User: An arginine stands on a helix of my target, a GNAT family N-acetyltransferase from Limosilactobacillus, near a hydrophobic patch and a strand. What suits a minibinder to this site?

The target sequence is: MDHKITIIPTSQITHQHMALYLTADPEEAVVNKYLPRCAAFELRIAHELAGVILLEPLDYQQIEIKNIAVAAHFQGHGYGKALVQFAKRYARLHQATSLVVGTGSTSVEPLLLYQKCGFRPYQIDQDFFTRNYHQPIYEHGIRLRDMIRLVVHLQ

The starting binder is: MKKYELVKPYEDNLGLLKAYKEFAEDMLREGINYSALFRDEKGEEQELSAEEFLKAYEEFMREREKR

Folding the sequences together gives this model.
């Protein structure tokens, strides 16, 4: 199915936006802590909210993808990859030298997505999810404990 | 020519224009139907397909080189 997409800055965070953010990162308290530090963008199809991405500037000319999600019924069309490619161009516009992301060690599809986009693992943040979340998170029958951090150098 | 005029107002931010041009190329490579949004001289929003935008960008850069 060949939907026409646009990608625009998010002018106002709504309940729909938050619902999407929570599909990627399930604790609202955690999302609310980083949201004010991020530039927010969204992917729209026929004026419908179809995807979101949050980008946080860091020190040392880095930008981090803090949250990325595509609505379930729009998945499987390459829109997650489109959002990552947009993040790369946004990062270059802001003269960042690298784009970084962290995802769960059990998060198979995001790990594959980022590596297909040229990211490589560089650090394991052990116990990140047990330290920073109130509720245990399970993926594929495994308790998620560790974050894999990945980087792509823009250049 | 009409589409070239939509790109011309960005001549003061060639970096931004190049970033959007590269993103449009990414979308064509991926087979994703992307449209760029511009405002015309009347302030009305106009959509250019990725292909239309790239052609407009190319013409704009060519015309700029003549100066």

Expert: The binder lays its second helix across that patch, near target Arg89, and pairs its backbone with target Ile5. All structures and binding effects here come from a prediction model, not from laboratory tests. Each variant changes the binder and is compared with the running best, initially the starting design.

User: What does Leu16Gln/Glu22Thr do? Leu16 touches target Leu93, and Glu22 forms salt bridges with target Arg89 and Arg92.

Expert: Predicted affinity falls sharply, and no reliable binding mode emerges. A hydrophobic contact and a negative charge go together, so either loss could be responsible.

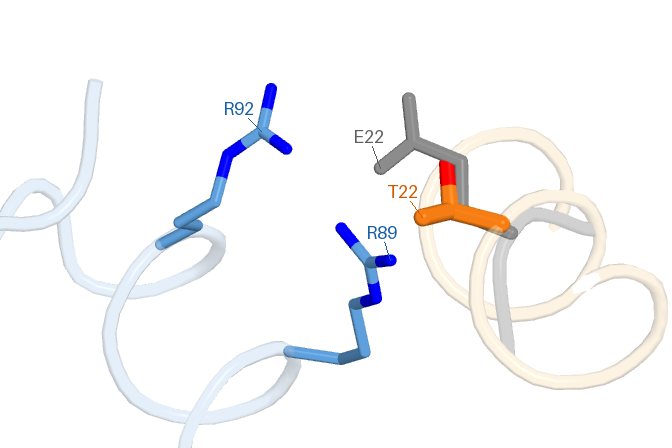
Glu22Thr beside target Arg89 and Arg92, with the old side chain gray, the new one orange and target residues blue. The close-ups each come from a single predicted structure, whose polar contacts are dashed; a bond that most other predictions lack is treated as absent in the text.

User: And Phe23Met? The ring rests against target Ile7, Gln85 and Phe86.

Expert: This replacement alone brings a large fall in predicted affinity, leaving the binder's placement uncertain. Methionine is hydrophobic too, but probably cannot fill the space as a flat, rigid ring does.

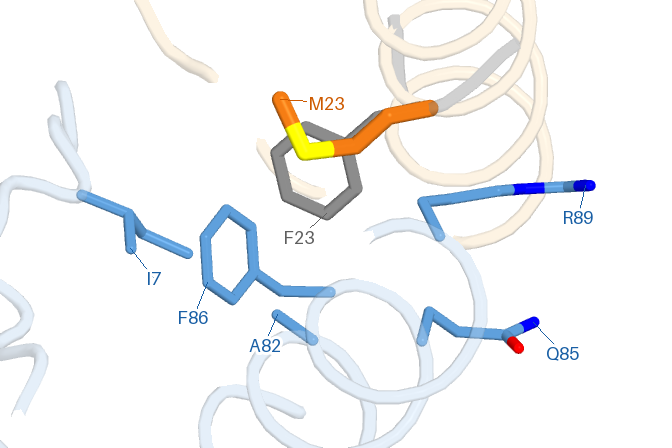
Phe23Met among target Ile7, Gln85 and Phe86.

User: What about Ala19Tyr/Glu22Tyr/Asn33Gln? Ala19 grazes target Arg89, Glu22 pairs with the arginines, and Asn33 touches target Lys4 while bonding to Ile5's backbone.

Expert: Predicted affinity falls steeply, with no dependable complex. The tyrosines may crowd the helix face while removing its charge pairing, though the effects cannot be separated.

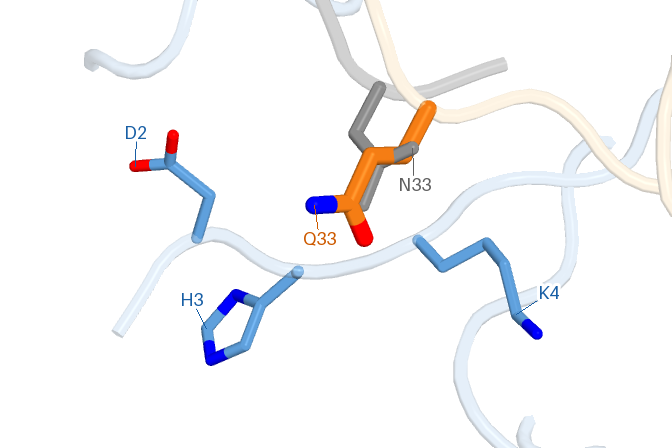
Asn33Gln near target Asp2, His3 and Lys4.

User: How does Glu22Lys/Ser35Arg/Glu47Lys fare? Glu22 pairs with the arginines, Glu47 with target Lys4, and Ser35 lies along target Lys4 and Ile5.

Expert: The model cannot place it convincingly, and predicted affinity falls a long way. Each replacement puts positive charge near a positive target residue, so repulsion is plausible.

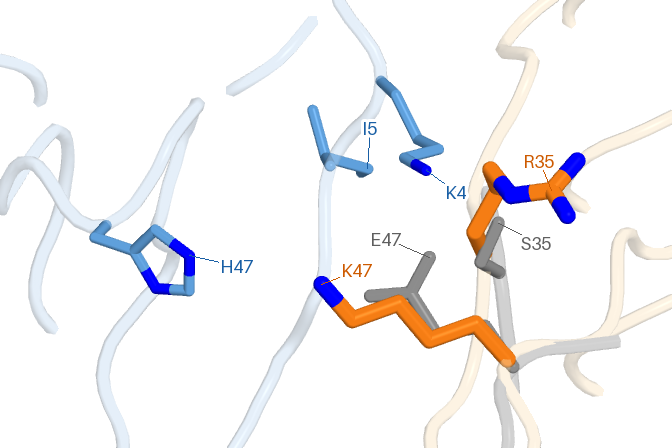
Ser35Arg and Glu47Lys with target Lys4, Ile5 and His47.

User: Lys18 has no lasting contact with the target. What happens with Lys18Met?

Expert: Predicted affinity rises, making this the running best. Met18 lies against target Leu93, and binder Leu16 gains contacts with target Phe41 and Tyr90. An uncharged, oily chain probably covers the leucine better and helps seat this end of the helix.

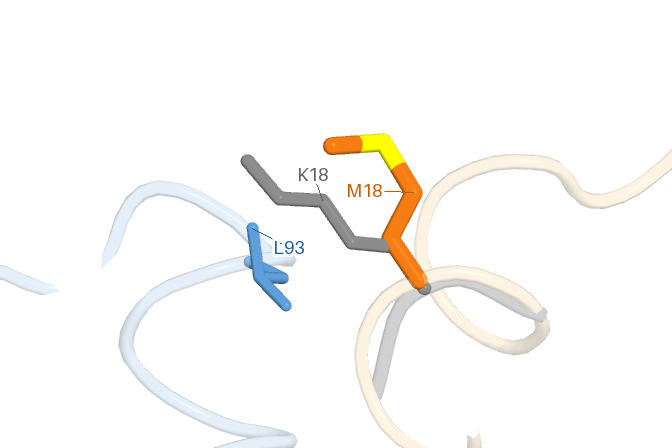
Lys18Met beside target Leu93.

User: On that design, what about Gly15Pro/Phe23Met/Glu30Asp? Gly15 brushes target Leu93 and His94, Phe23 fills the patch around target Phe86, and Glu30 skims target Lys81 and Gln85.

Expert: There is a large fall in predicted affinity and no trustworthy arrangement. Losing the ring could suffice, given the earlier result, and proline may also disturb the helix.

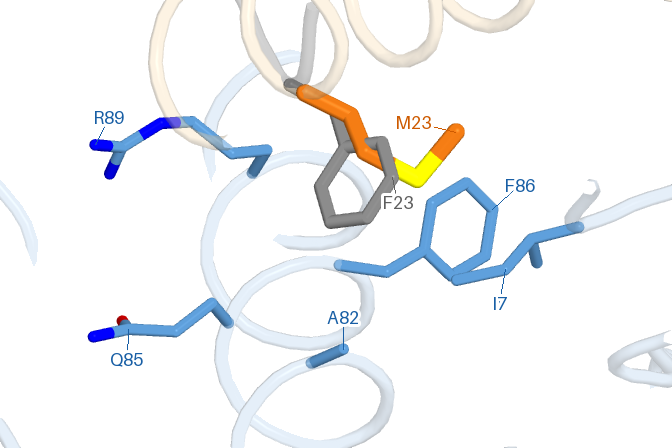
Phe23Met with target Ile7, Ala82 and Phe86.

User: And Gly15Ala/Met18Lys/Arg39Lys? Gly15 sits just by target Leu93 and His94, Met18 touches Leu93, and Arg39 makes no steady contact.

Expert: Predicted affinity falls heavily. None of the new residues holds the target, and binder Leu37 loses target Ile8. Undoing the methionine is a likely contributor, though it is not isolated here.

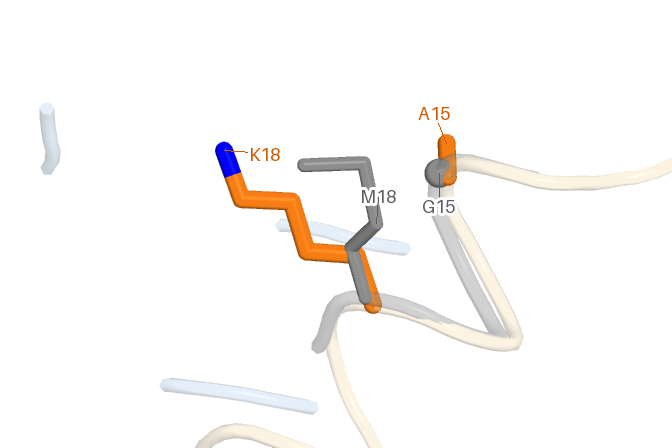
Met18Lys and Gly15Ala, with no target residue close enough to draw.

User: What does Phe23Met do alone with Met18 present? The ring now touches target Ile7, Ala82, Gln85 and Phe86.

Expert: Again predicted affinity falls sharply, and the binder finds no clear position. The added contact at target Leu93 apparently cannot compensate for the ring.

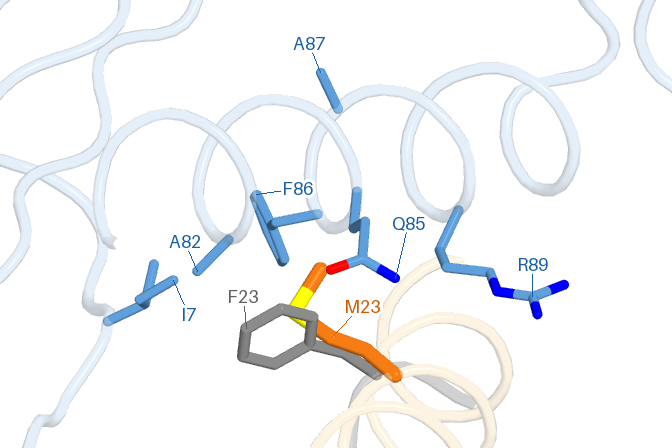
Phe23Met among target Ile7, Ala82, Gln85 and Phe86.

User: How about Met18Arg, replacing the side chain on target Leu93?

Expert: The fall in predicted affinity is large. Arg18 makes no stable contact, binder Leu16 loses target Phe41 and Tyr90, and binder Tyr20 loses its packing against target Ile7. Like lysine, arginine seems poorly suited to a leucine with target Arg92 next door.

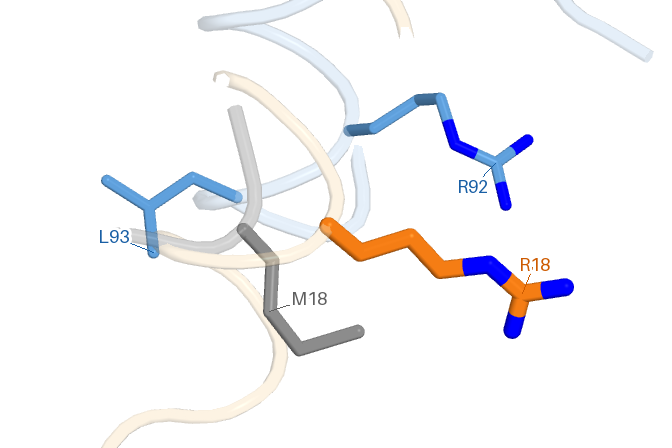
Met18Arg near target Arg92 and Leu93.

User: What of Ser35Val/Phe38Val/Arg64Tyr? Only Ser35 holds the target, touching Lys4 and bonding to Ile5's backbone.

Expert: This variant becomes the running best, as predicted affinity rises. Val35 keeps those contacts and adds a backbone hydrogen bond to target Thr6, while Val38 and Tyr64 stay off the interface. Valine favors strands and may steady the pairing, but the other replacements could act through the fold.

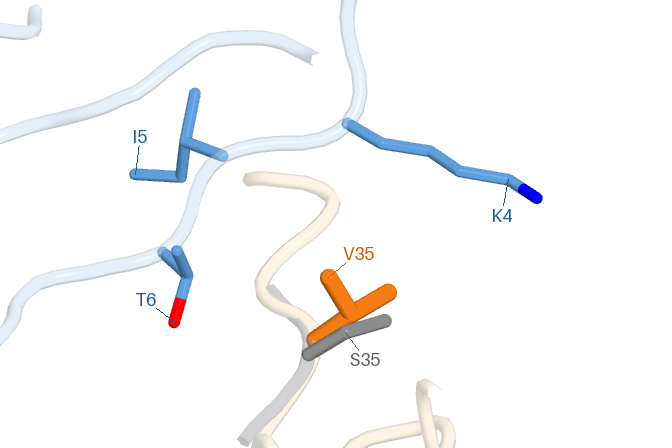
Ser35Val along target Lys4, Ile5 and Thr6.

User: In that design Glu47 only grazes target Lys4. What does Glu47Arg do?

Expert: Predicted affinity falls steeply. The binder docks differently, with Arg47 just reaching target Ile8. Even a loosely placed acid may help near Lys4, where a positive charge would be repelled.

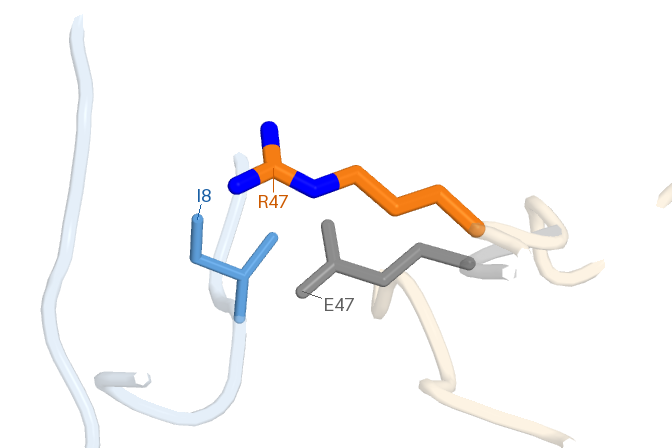
Glu47Arg near target Ile8.

User: And Glu22Asn? Glu22 bridges target Arg89 and Arg92 and also touches Leu93.

Expert: A large fall in predicted affinity follows, without a credible complex. This isolates the position: shorter, neutral asparagine cannot form salt bridges, suggesting that glutamate's charge, reach or both matter.

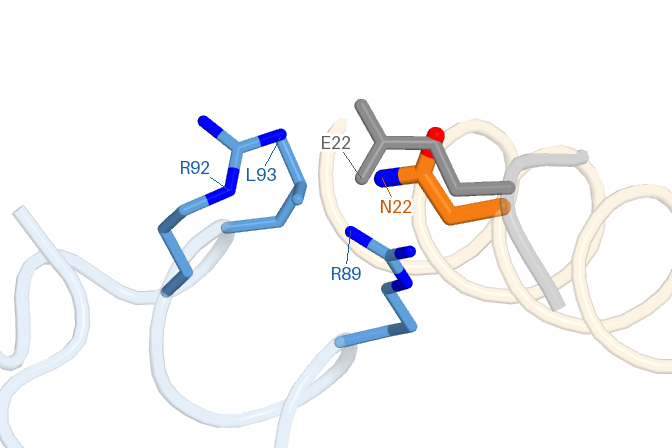
Glu22Asn beside target Arg89, Arg92 and Leu93.

User: What about Ala19Ile/Arg29Leu/Asn33Trp? Ala19 touches target Arg89 and Leu93, Arg29 sits near the like charge of Arg89, and Asn33 lies along target Lys4 and Ile5.

Expert: Predicted affinity falls a long way. Ile19 adds target Phe86 and Tyr90, Trp33 adds target His3, and Leu29 makes no steady contact, while binder Leu16 loses target Phe41 and Tyr90. The bulkier isoleucine may prop the helix away, though no replacement can be singled out.

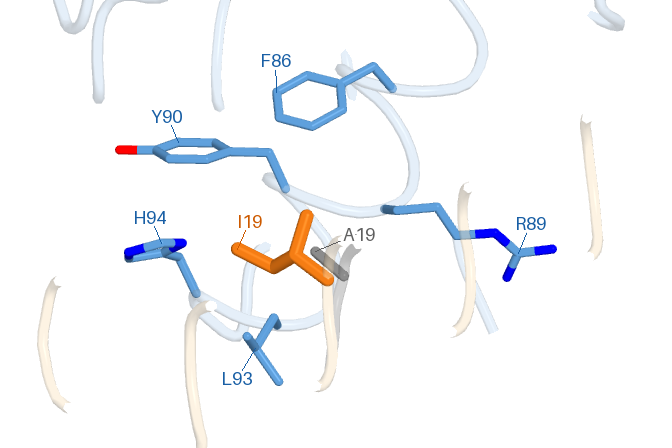
Ala19Ile among target Phe86, Arg89, Tyr90 and Leu93.

User: What does Asn33Asp do? The asparagine touches target Lys4 and bonds to Ile5 through its backbone.

Expert: Predicted affinity falls, though less drastically. Asp33 gains a salt bridge with Lys4 and a backbone bond to target Ile7, but the binder sits differently. The shift may cost more than these bonds return; the contacts alone do not explain the result.

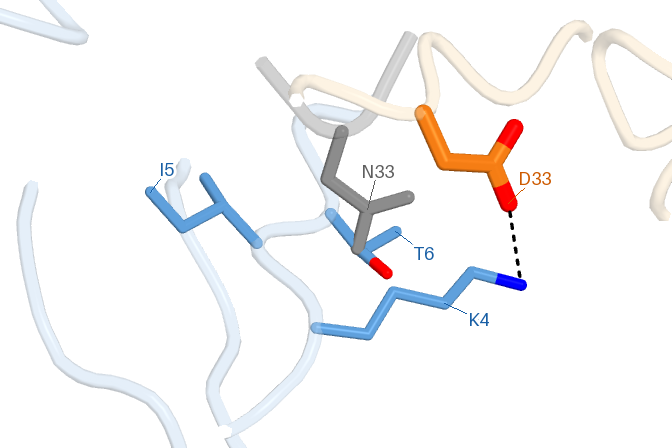
Asn33Asp by target Lys4, Ile5 and Thr6.

User: Binder Pro9, in the first helix, has no steady target contact. How does Pro9Arg fare?

Expert: Predicted affinity is essentially unchanged, and the running best stays. Arg9 makes no lasting contact either, which probably explains the tolerance.

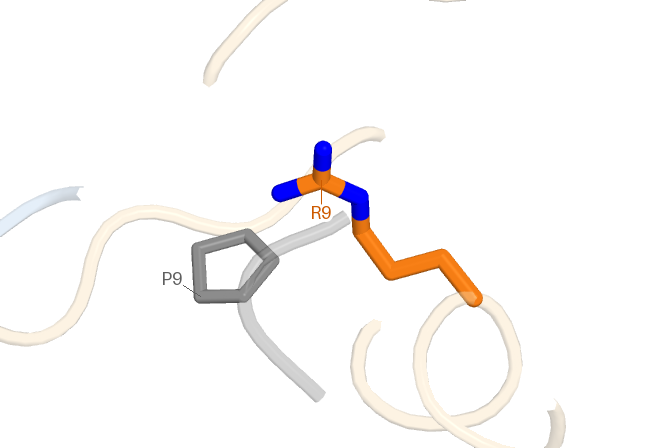
Pro9Arg, with no target residue near enough to draw.

User: And Glu30Leu, where the glutamate forms a salt bridge with target Lys81?

Expert: Predicted affinity holds about level, so the replacement is not kept. Leu30 leans on Lys81, binder Tyr10 meets target Pro9, and binder Asp26 bonds to target Gln85. These contacts may offset the lost bridge.

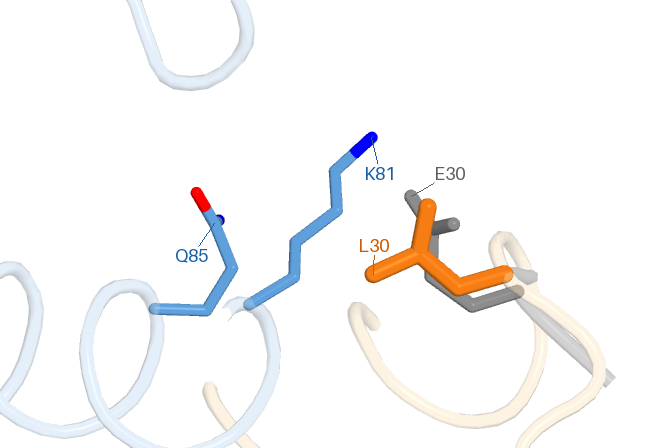
Glu30Leu near target Lys81 and Gln85.

User: What about Asn13Asp/Glu58Asp? Asn13 just brushes target His94, and Glu58 is off the interface.

Expert: Predicted affinity rises, giving a new running best. Asp13 rests against His94 and hydrogen-bonds to it, while Asp58 stays clear of the target. A carboxylate is a good partner for histidine, making Asp13 the likelier cause, though the pair is not separated.

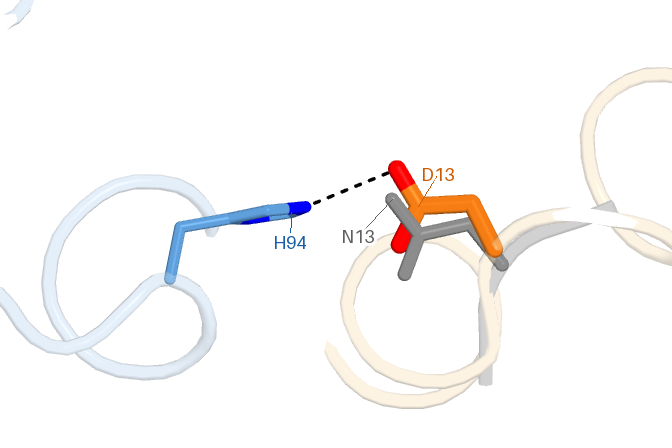
Asn13Asp beside target His94.

User: How does Ala19Ser/Tyr20Phe/Glu30Gln fare? Ala19 touches target Arg89, Tyr90 and Leu93. Tyr20 contacts target Ile7 and Phe86 and bonds to Ile7's backbone, while Glu30 binds target Lys81 and Gln85.

Expert: Predicted affinity falls sharply, and the placement becomes unreliable. Since position 30 tolerates leucine, suspicion rests more on the lost tyrosine hydroxyl or on a polar serine in a snug, largely hydrophobic spot.

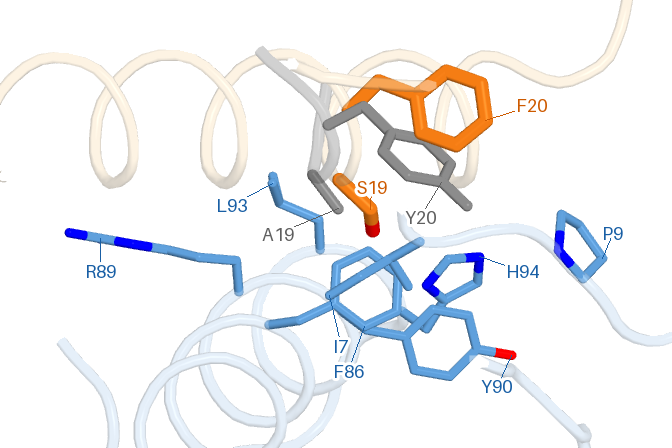
Tyr20Phe and Ala19Ser with target Ile7, Phe86, Tyr90 and Leu93.

User: And Tyr20Trp/Ala36Arg/Leu37Met? Tyr20 holds target Ile7 and Phe86, Ala36 grazes target Thr6, and Leu37 touches target Ile8.

Expert: No convincing complex forms, and the fall in predicted affinity is large. Tryptophan is bulkier and lacks the hydroxyl, but the strand replacements could also contribute.

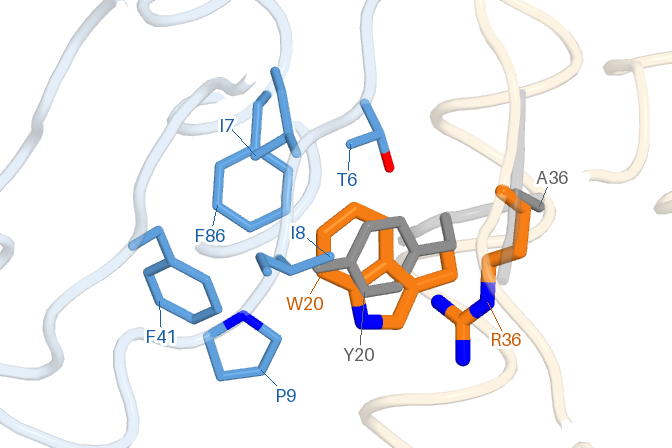
Tyr20Trp and Ala36Arg near target Thr6, Ile7, Ile8 and Phe86.

User: Which design comes out best, and what does this target want?

Expert: The best carries Asn13Asp/Lys18Met/Ser35Val/Phe38Val/Glu58Asp/Arg64Tyr. Its predicted affinity is far above the start's, and its interface is modelled with confidence.

Its sequence is: MKKYELVKPYEDDLGLLMAYKEFAEDMLREGINYVALVRDEKGEEQELSAEEFLKAYDEFMREYEKR

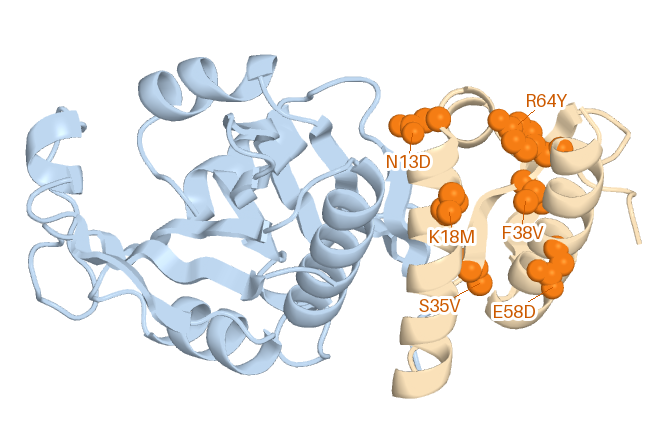
The final complex, with the target pale blue, the binder pale orange and side chains that differ from the start as orange spheres.

The predictions favor a binder helix with Phe23 in the patch around target Ile7 and Phe86, Glu22 reaching target Arg89 and Arg92, and hydrophobic Met18 on target Leu93. Single replacements support each of these. Less directly, they favor small Ala19, Tyr20 bonding to the target backbone, Leu16 against target Phe41 and Tyr90, and Asp13 beside target His94.

Along the target's strand, they favor backbone pairing through binder Asn33 and Val35, with Glu47 near target Lys4. Binder positions 9 and 30 tolerate the replacements tried. The changes to avoid, by these predictions, are positive charge at 18 or 47, losing the acid at 22 or the ring at 23, aspartate at 33, and probably extra bulk at 19 or 20.